# Side-chain changes in a minibinder against an ArsR-type protein

The target is a bacterial protein containing an ArsR-type helix-turn-helix domain. Its binding site is mostly helical, with aromatic and aliphatic side chains lying among charged ones.

Target sequence: MFRRSTKCEMIMTKVKIYTDEQYKIARIAKALSHPVRVYILDYIANNTKTCCYSGDLHENLDIARSTLSEHLNELKKAELIQGEINPPYIKYCINRENWALAKALFGKFFED

The 65-residue starting binder: SESAEEAAERILNNPRLRRKMKILLVAAAADTGIEVTPEGISEKDLSEFALNVMAGVIRMKRMDQ

Computed backbone of the complex, before any changes:
Amino acid sequence: MFRRSTKCEMIMTKVKIYTDEQYKIARIAKALSHPVRVYILDYIANNTKTCCYSGDLHENLDIARSTLSEHLNELKKAELIQGEINPPYIKYCINRENWALAKALFGKFFED
Amino acid sequence: SESAEEAAERILNNPRLRRKMKILLVAAAADTGIEVTPEGISEKDLSEFALNVMAGVIRMKRMDQ
């Protein structure tokens, strides 16, 4: 005798307090909620082909390399940028599709 | 035209949009394992969150326009 795991399973992928879109937008909002990360996005977006090397970012930011890596990782987890490893260099580019999706999500979410 | 500061003020001065911004803050905090209630959000924290989010949103819009 065991419970109907399938009932709990549908609810156990977890009781979702929010929709999938709301979770997605919240992760993006978290990534945007730091001024250094907003600066990084602006820097990359204004570069040719909307890409830059991590060394260029570091030269323009007065922060430790490890701190820069943490910020870049937060932006990657939100899928706003993507990394391309060309040893010894790391290149970061705007993920254009995900930027368009993020823009649409924010527009829809803040509809009045 | 609209600056990040202007956008954040517009959102926070609209009761419906303000509530939506609070929901985003609560969800973002939960992703870090920090449980925050809407009543526990200070005006300072909400304003900083809204400003940073809207700064990012505006930069996303400018890239497409």
């Amino acid at each position: 005798m065991f419970r109907r795991s399938t009932k709990c399973e549908m609810i156990m992928t977890k009781v979702k307090i929010y929709t999938d879109e709301q979770y997605k937008i919240a992760r993006i909002a978290k990534a945007l909620s730091h001024p250094v990360r907003v600066y990084i996005l602006d820097y990359i977006a204004n570069n040719t082909k909307t890409c830059c090397y991590s060394g260029d970012l570091h030269e323009n930011l007065d922060i430790a390399r490890s701190t820069l890596s943490e910020h870049l990782n937060e932006l990657k987890k939100a899928e706003l940028i993507q990394g391309e490893i060309n040893p010894p260099y790391i290149k970061y580019c705007i993920n254009r599709e995900n930027w368009a999706l993020a823009k649409a999500l924010f527009g829809k979410f803040f509809e009045d | 035209s609209e600056s990040a500061e202007e956008a954040a003020e517009r959102i926070l001065n609209n009761p419906r949009l303000r509530r939506k911004m609070k929901i985003l803050l609560v969800a973002a905090a939960a992703d870090t394992g920090i449980e925050v209630t809407p009543e526990g959000i200070s005006e300072k924290d909400l304003s900083e969150f809204a400003l940073n989010v809207m700064a990012g949103v505006i930069r996303m819009k400018r890239m497409d326009q």

The binder meets the site mainly through its helices 2 and 3. All structures and outcomes here are computed predictions, untested by experiment. Each trial makes one change to the parent, meaning the best design so far, and is compared with it.

## Trial 1: K20M

Binder Lys20, in helix 2, lies against target Phe109 and Phe110 and hydrogen-bonds to the backbone of Phe109 and Glu111. With methionine here, the design is expected to be a weaker binder, and the change is dropped. The variant cannot be placed reliably on the target, so its contacts are uncertain. Methionine lacks lysine's amino group, which suggests that the hydrogen bonds matter.

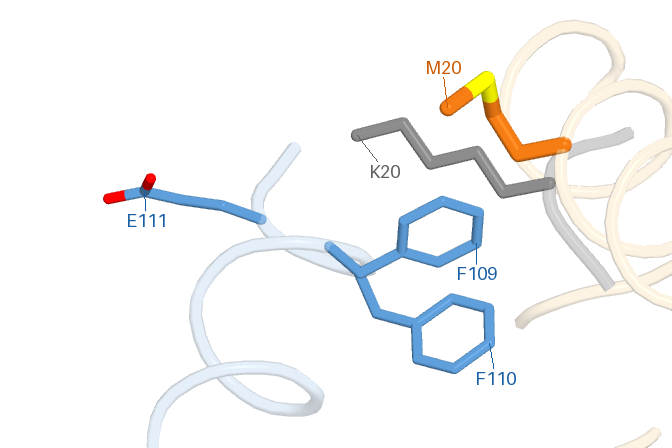
K20M near target Phe109, Phe110 and Glu111, with the old side chain gray, the new one orange and target residues blue. These views use one predicted model apiece and draw its polar contacts as dashes; a bond that most other predictions lack is treated as absent in the text.

## Trial 2: M21L

Next along the binder, Met21 rests on target Phe110. Leucine leaves predicted binding about the same, so the parent stays. It reaches the same ring, although binder Leu24 loses touch with that ring. Either hydrophobic side chain seems adequate.

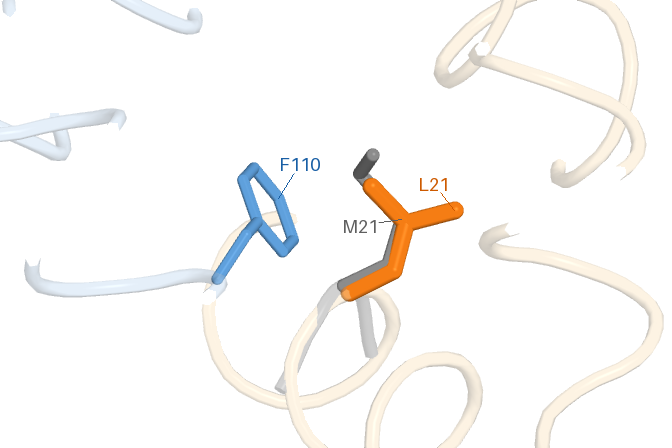
M21L beside target Phe110.

## Trial 3: N52Y

In binder helix 3, Asn52 touches target Ser33 and hydrogen-bonds to its backbone. The tyrosine variant is expected to be a comparable binder and is not kept. Its ring lies against Ser33 and Pro35, and the added surface may offset the lost hydrogen bond.

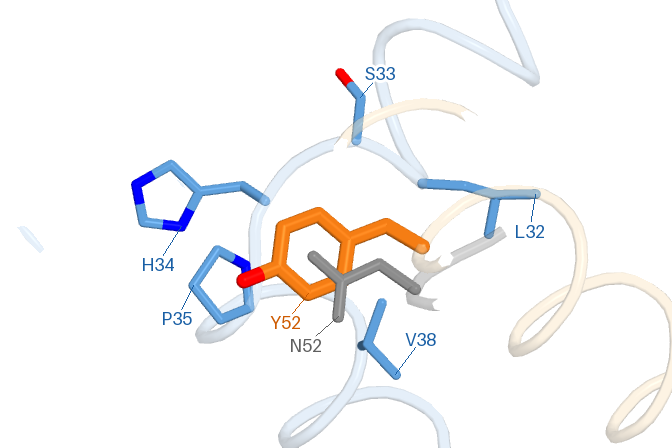
N52Y with target Ser33, His34 and Pro35.

## Trial 4: A27I

Ala27, in binder helix 2, only grazes target Tyr18 and Ala26. Isoleucine is expected to make a far stronger binder, and this design becomes the parent. Ile27 nestles among target Tyr18, Gln22, Tyr23 and Ala26. It probably fills a hollow that alanine's methyl group leaves open, shielding nonpolar surface from water.

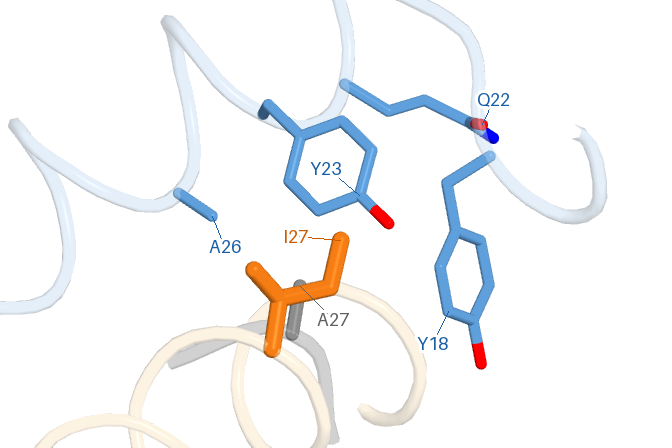
A27I among target Tyr18, Gln22, Tyr23 and Ala26.

## Trial 5: K61E

Binder Lys61 lies against target Lys103, and glutamate reverses its charge. Predicted binding is essentially unchanged, so lysine remains. Glu61 still touches Lys103 but forms no salt bridge: neighboring opposite charges do not always pair.

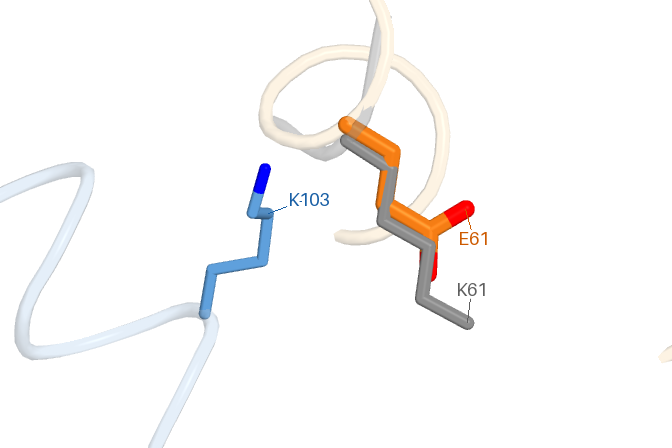
K61E next to target Lys103.

## Trial 6: V26W

Binder Val26 makes only glancing contact with target Tyr18. A weaker binder is expected with tryptophan, and the parent stands. The large ring does settle against Tyr18, so the contacts alone do not explain the loss.

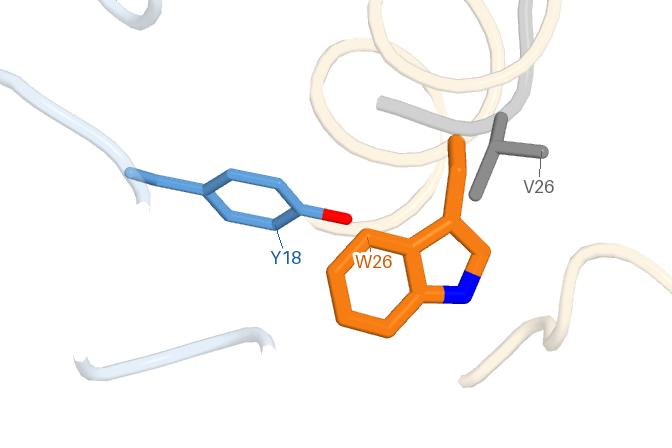
V26W beside target Tyr18.

## Trial 7: M63L

Near the binder's C-terminus, Met63 contacts target Ala45, Ile94 and Trp99. The leucine variant is expected to bind about as well and is set aside. Leucine meets the same residues, suggesting that this patch has no particular need for methionine's sulfur or flexibility.

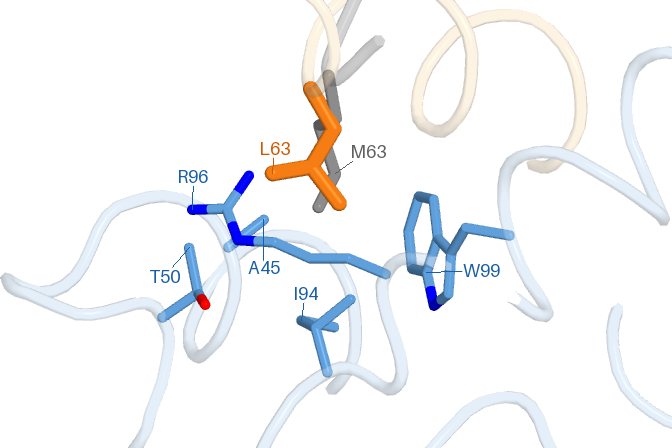
M63L with target Ala45, Ile94 and Trp99.

## Trial 8: K61D

Binder Lys61, the neighbor of target Lys103, now becomes aspartate. The result is expected to be neither a stronger nor a weaker binder, and the parent is retained. Asp61 does form a salt bridge with Lys103. Since neither acid helps, pairing charges here may only just repay the cost of removing their surrounding water.

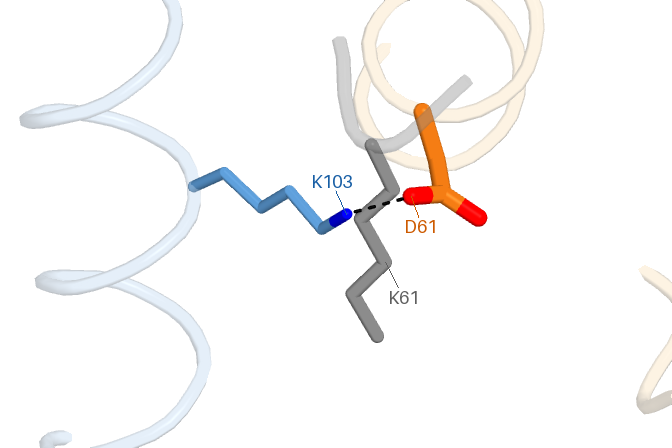
K61D next to target Lys103.

## Trial 9: R16K

Arg16, early in binder helix 2, brushes target Asp112. Lysine makes no appreciable difference to predicted binding and is not adopted. It preserves the positive charge but has no lasting contact with the target, so arginine's light touch probably adds little in this parent.

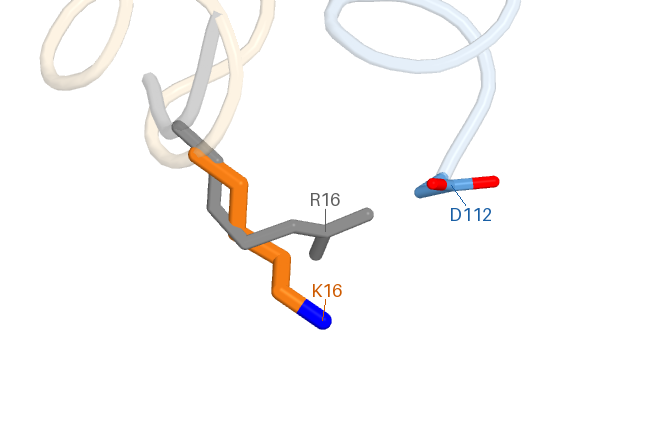
R16K near target Asp112.

## Trial 10: V57Y

Binder Val57 sits on target Phe106. With tyrosine, a binder of similar strength is expected, so valine stays. Tyr57 also leans on Phe106 and gains no other partner. There appears to be room for a ring, but little reward for it.

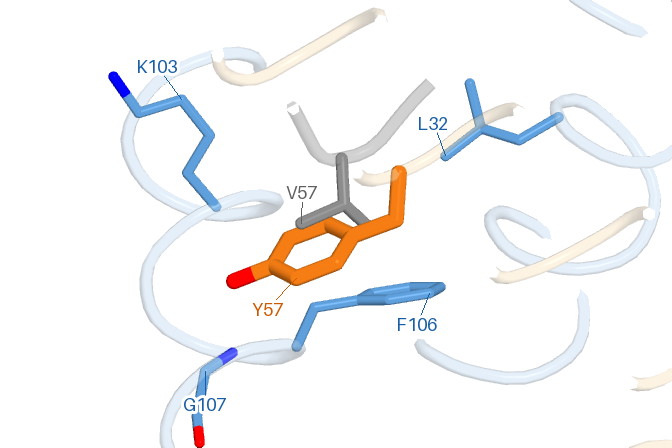
V57Y with target Phe106 and nearby Leu32, Lys103 and Gly107.

## Trial 11: I58M

Ile58, in binder helix 3, has no consistent contact with the target. Changing it to methionine leaves predicted binding level, and the parent is unchanged. Met58 does not engage the target either. Some neighboring contacts rearrange, but the position itself seems to lie outside the interface.

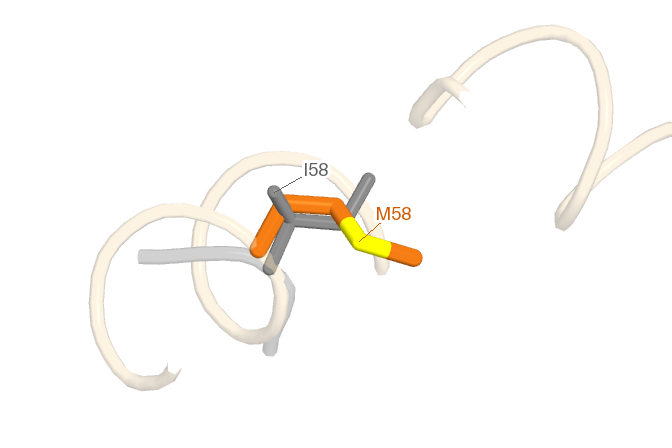
I58M on the binder, with no target residue close enough to be drawn.

## Trial 12: M60V

Binder Met60 reaches target Trp99, Ala102 and Phe106. The valine variant is expected to be an equivalent binder and is not carried forward. Val60 retains only Trp99, and binder Lys61 parts from target Lys103. Methionine's longer reach therefore seems less valuable than its contacts would suggest.

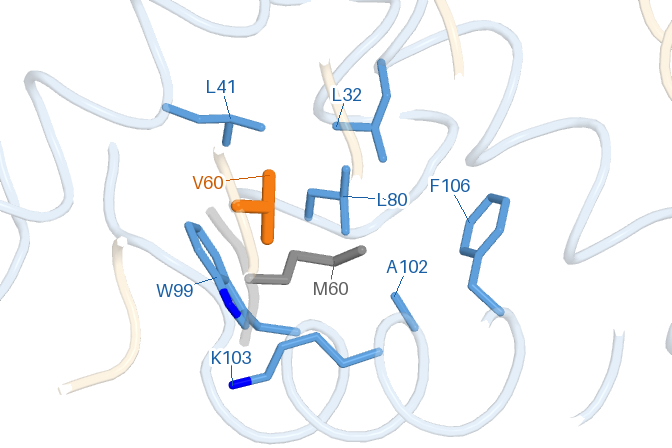
M60V among target Trp99, Ala102, Lys103 and Phe106.

## Trial 13: I27V

Binder Ile27 fits against target Tyr18, Gln22, Tyr23 and Ala26, and valine shortens it by one carbon. This is expected to be a far weaker binder, so isoleucine is kept. Val27 loses Gln22 while holding the other contacts. With both alanine and valine well behind isoleucine, the likely lesson is that this hollow needs to be well filled.

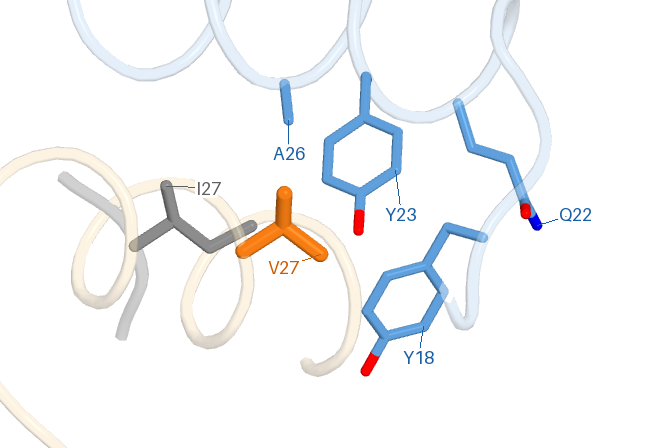
I27V among target Tyr18, Gln22, Tyr23 and Ala26.

## Trial 14: G56M

Gly56, in binder helix 3, scarcely contacts target Leu32. Methionine is expected to give a much weaker binder and is rejected. It touches target Leu32, Val38, Leu41 and Trp99, but binder Met60 loses target Phe106, and binder Arg59 loses a hydrogen bond to target Asn46. Both losses also occur harmlessly with I58M, so crowding by the new side chain may be the better explanation.

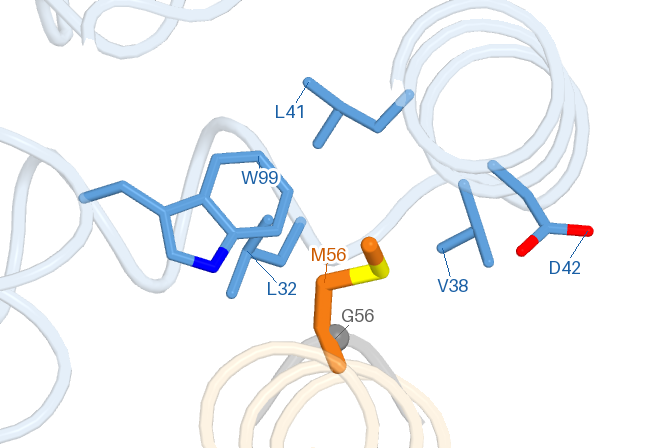
G56M facing target Leu32, Val38, Leu41 and Trp99.

## Trial 15: F49A

The ring of binder Phe49 covers target Ala29 and Ser33. Cut back to alanine, the design is expected to be a far weaker binder, and Phe49 stays. Ala49 just skims Ser33, and binder Leu24 also loses Ala29. Small target residues probably need a large partner to close the gap between helices.

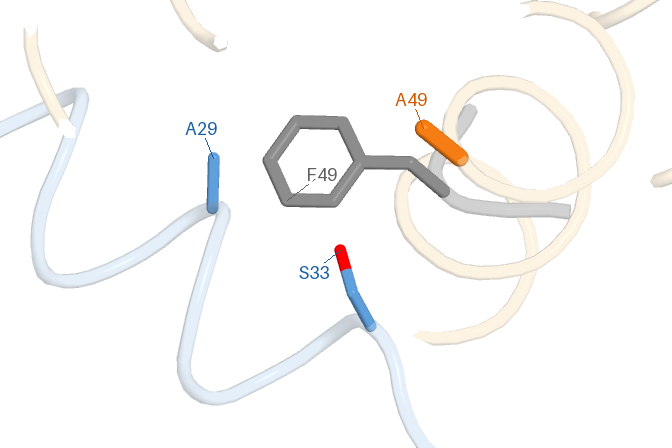
F49A opposite target Ala29 and Ser33.

## Trial 16: L24P

Leu24, within binder helix 2, contacts target Ile25, Ala26, Ala29 and Phe109. A much weaker binder is expected with proline, which is discarded. Pro24 keeps only Ile25 and Phe109, and the binder moves on the target, its Lys20 losing the hydrogen bond to Phe109. Proline lacks the backbone NH that a helix relies on, so it likely distorts helix 2 as well as removing hydrophobic surface.

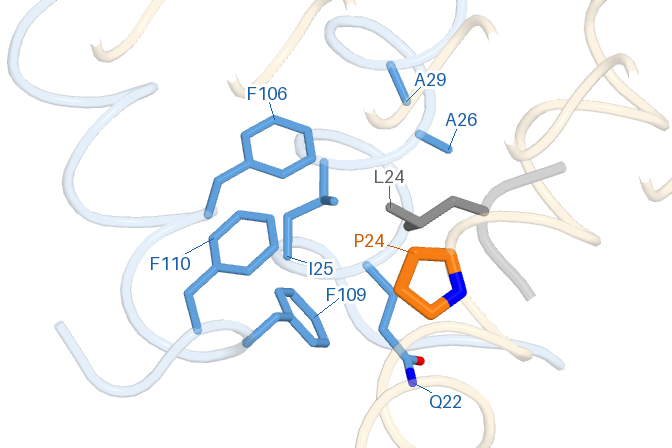
L24P with target Ile25, Ala26, Ala29 and Phe109.

## Trial 17: G56V

Binder Gly56, in faint contact with target Leu32, is changed to valine. The variant is expected to be a weaker binder, so glycine remains. Val56 meets the same target residues as Met56, while binder Asn52 loses its hydrogen bond to target Ser33 and binder Met60 again loses Phe106. Both replacements add contacts yet fare worse, suggesting that helix 3 passes too close to the target to accept them comfortably.

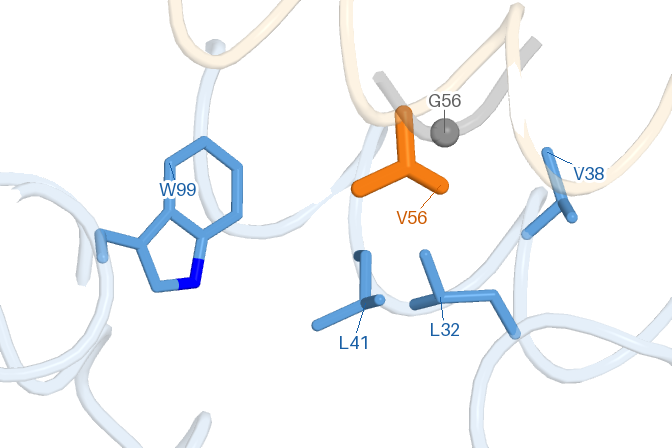
G56V facing target Leu32, Val38, Leu41 and Trp99.

## Trial 18: T32D

Thr32, late in binder helix 2, lightly touches target Lys30. With aspartate the design is expected to be a stronger binder, and A27I/T32D becomes the parent. Asp32 forms a salt bridge with Lys30, which apparently outweighs its proximity to the like-charged target Glu74. Farther away, binder Asn14 and Arg16 gain hydrogen bonds to target Asp112 and the Glu111 backbone, respectively, and these may contribute.

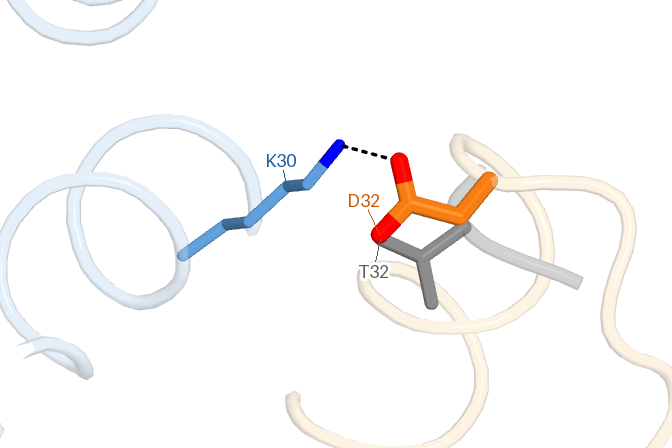
T32D beside target Lys30.

## Trial 19: R59I

Binder Arg59 lies against target Val38 and Asp42, forming a salt bridge with the latter. Isoleucine is expected to yield a stronger binder and is carried forward. Ile59 gives up the bridge but still touches both residues and adds target Trp99. A compact nonpolar side chain probably suits this patch better, and in the resulting model binder Arg62 pairs with Asp42.

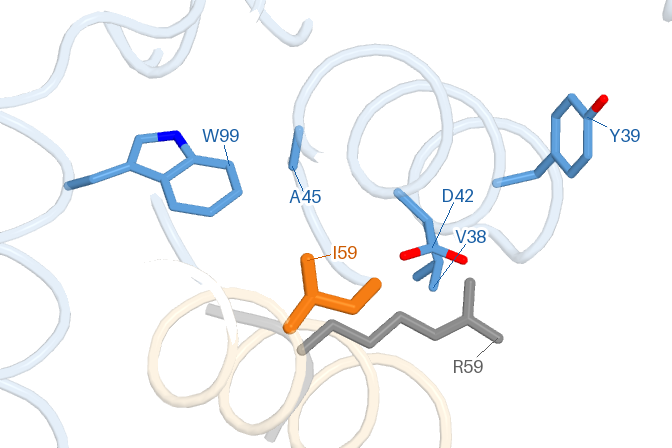
R59I with target Val38, Asp42 and Trp99.

## A27I/T32D/R59I

The best design of the series carries A27I/T32D/R59I and is expected to be a far stronger binder than the starting design. Its interface is predicted with confidence.

Final sequence: SESAEEAAERILNNPRLRRKMKILLVIAAADDGIEVTPEGISEKDLSEFALNVMAGVIIMKRMDQ

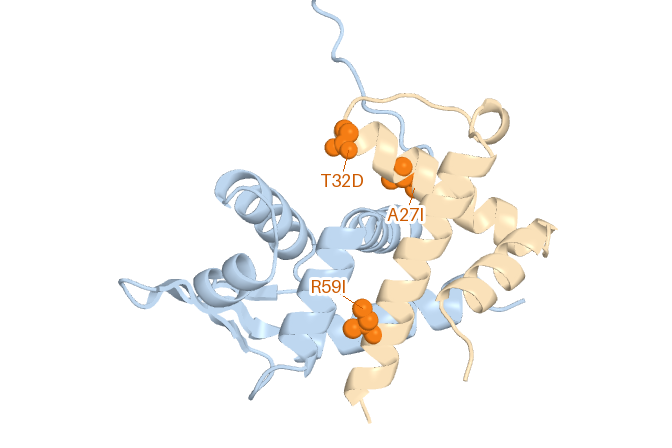
The final complex, with the target pale blue, the binder pale orange and the side chains of A27I/T32D/R59I as orange spheres.

## What this target wants from a binder

Along binder helix 2, the predictions favor well-fitted hydrophobic residues flanked by charged ones. Ile27 fills the space by target Tyr18 and Tyr23 far better than alanine or valine, and Leu24 spans target Ile25, Ala29 and Phe109. On either side, binder Lys20 hydrogen-bonds to the target backbone and Asp32 pairs with target Lys30.

Along helix 3, they favor a large ring at position 49, over target Ala29 and Ser33, glycine at 56, and isoleucine at 59, against target Val38 and Trp99. Binder positions 16, 21, 52, 57, 58, 60, 61 and 63 tolerate the changes tried, without predicted gain.

The predictions argue against shrinking binder residues 27 or 49, adding bulk at 56, or placing proline at 24, tryptophan at 26 or methionine at 20. They appear to reward side chains that match the available space more than those that simply touch more of the target.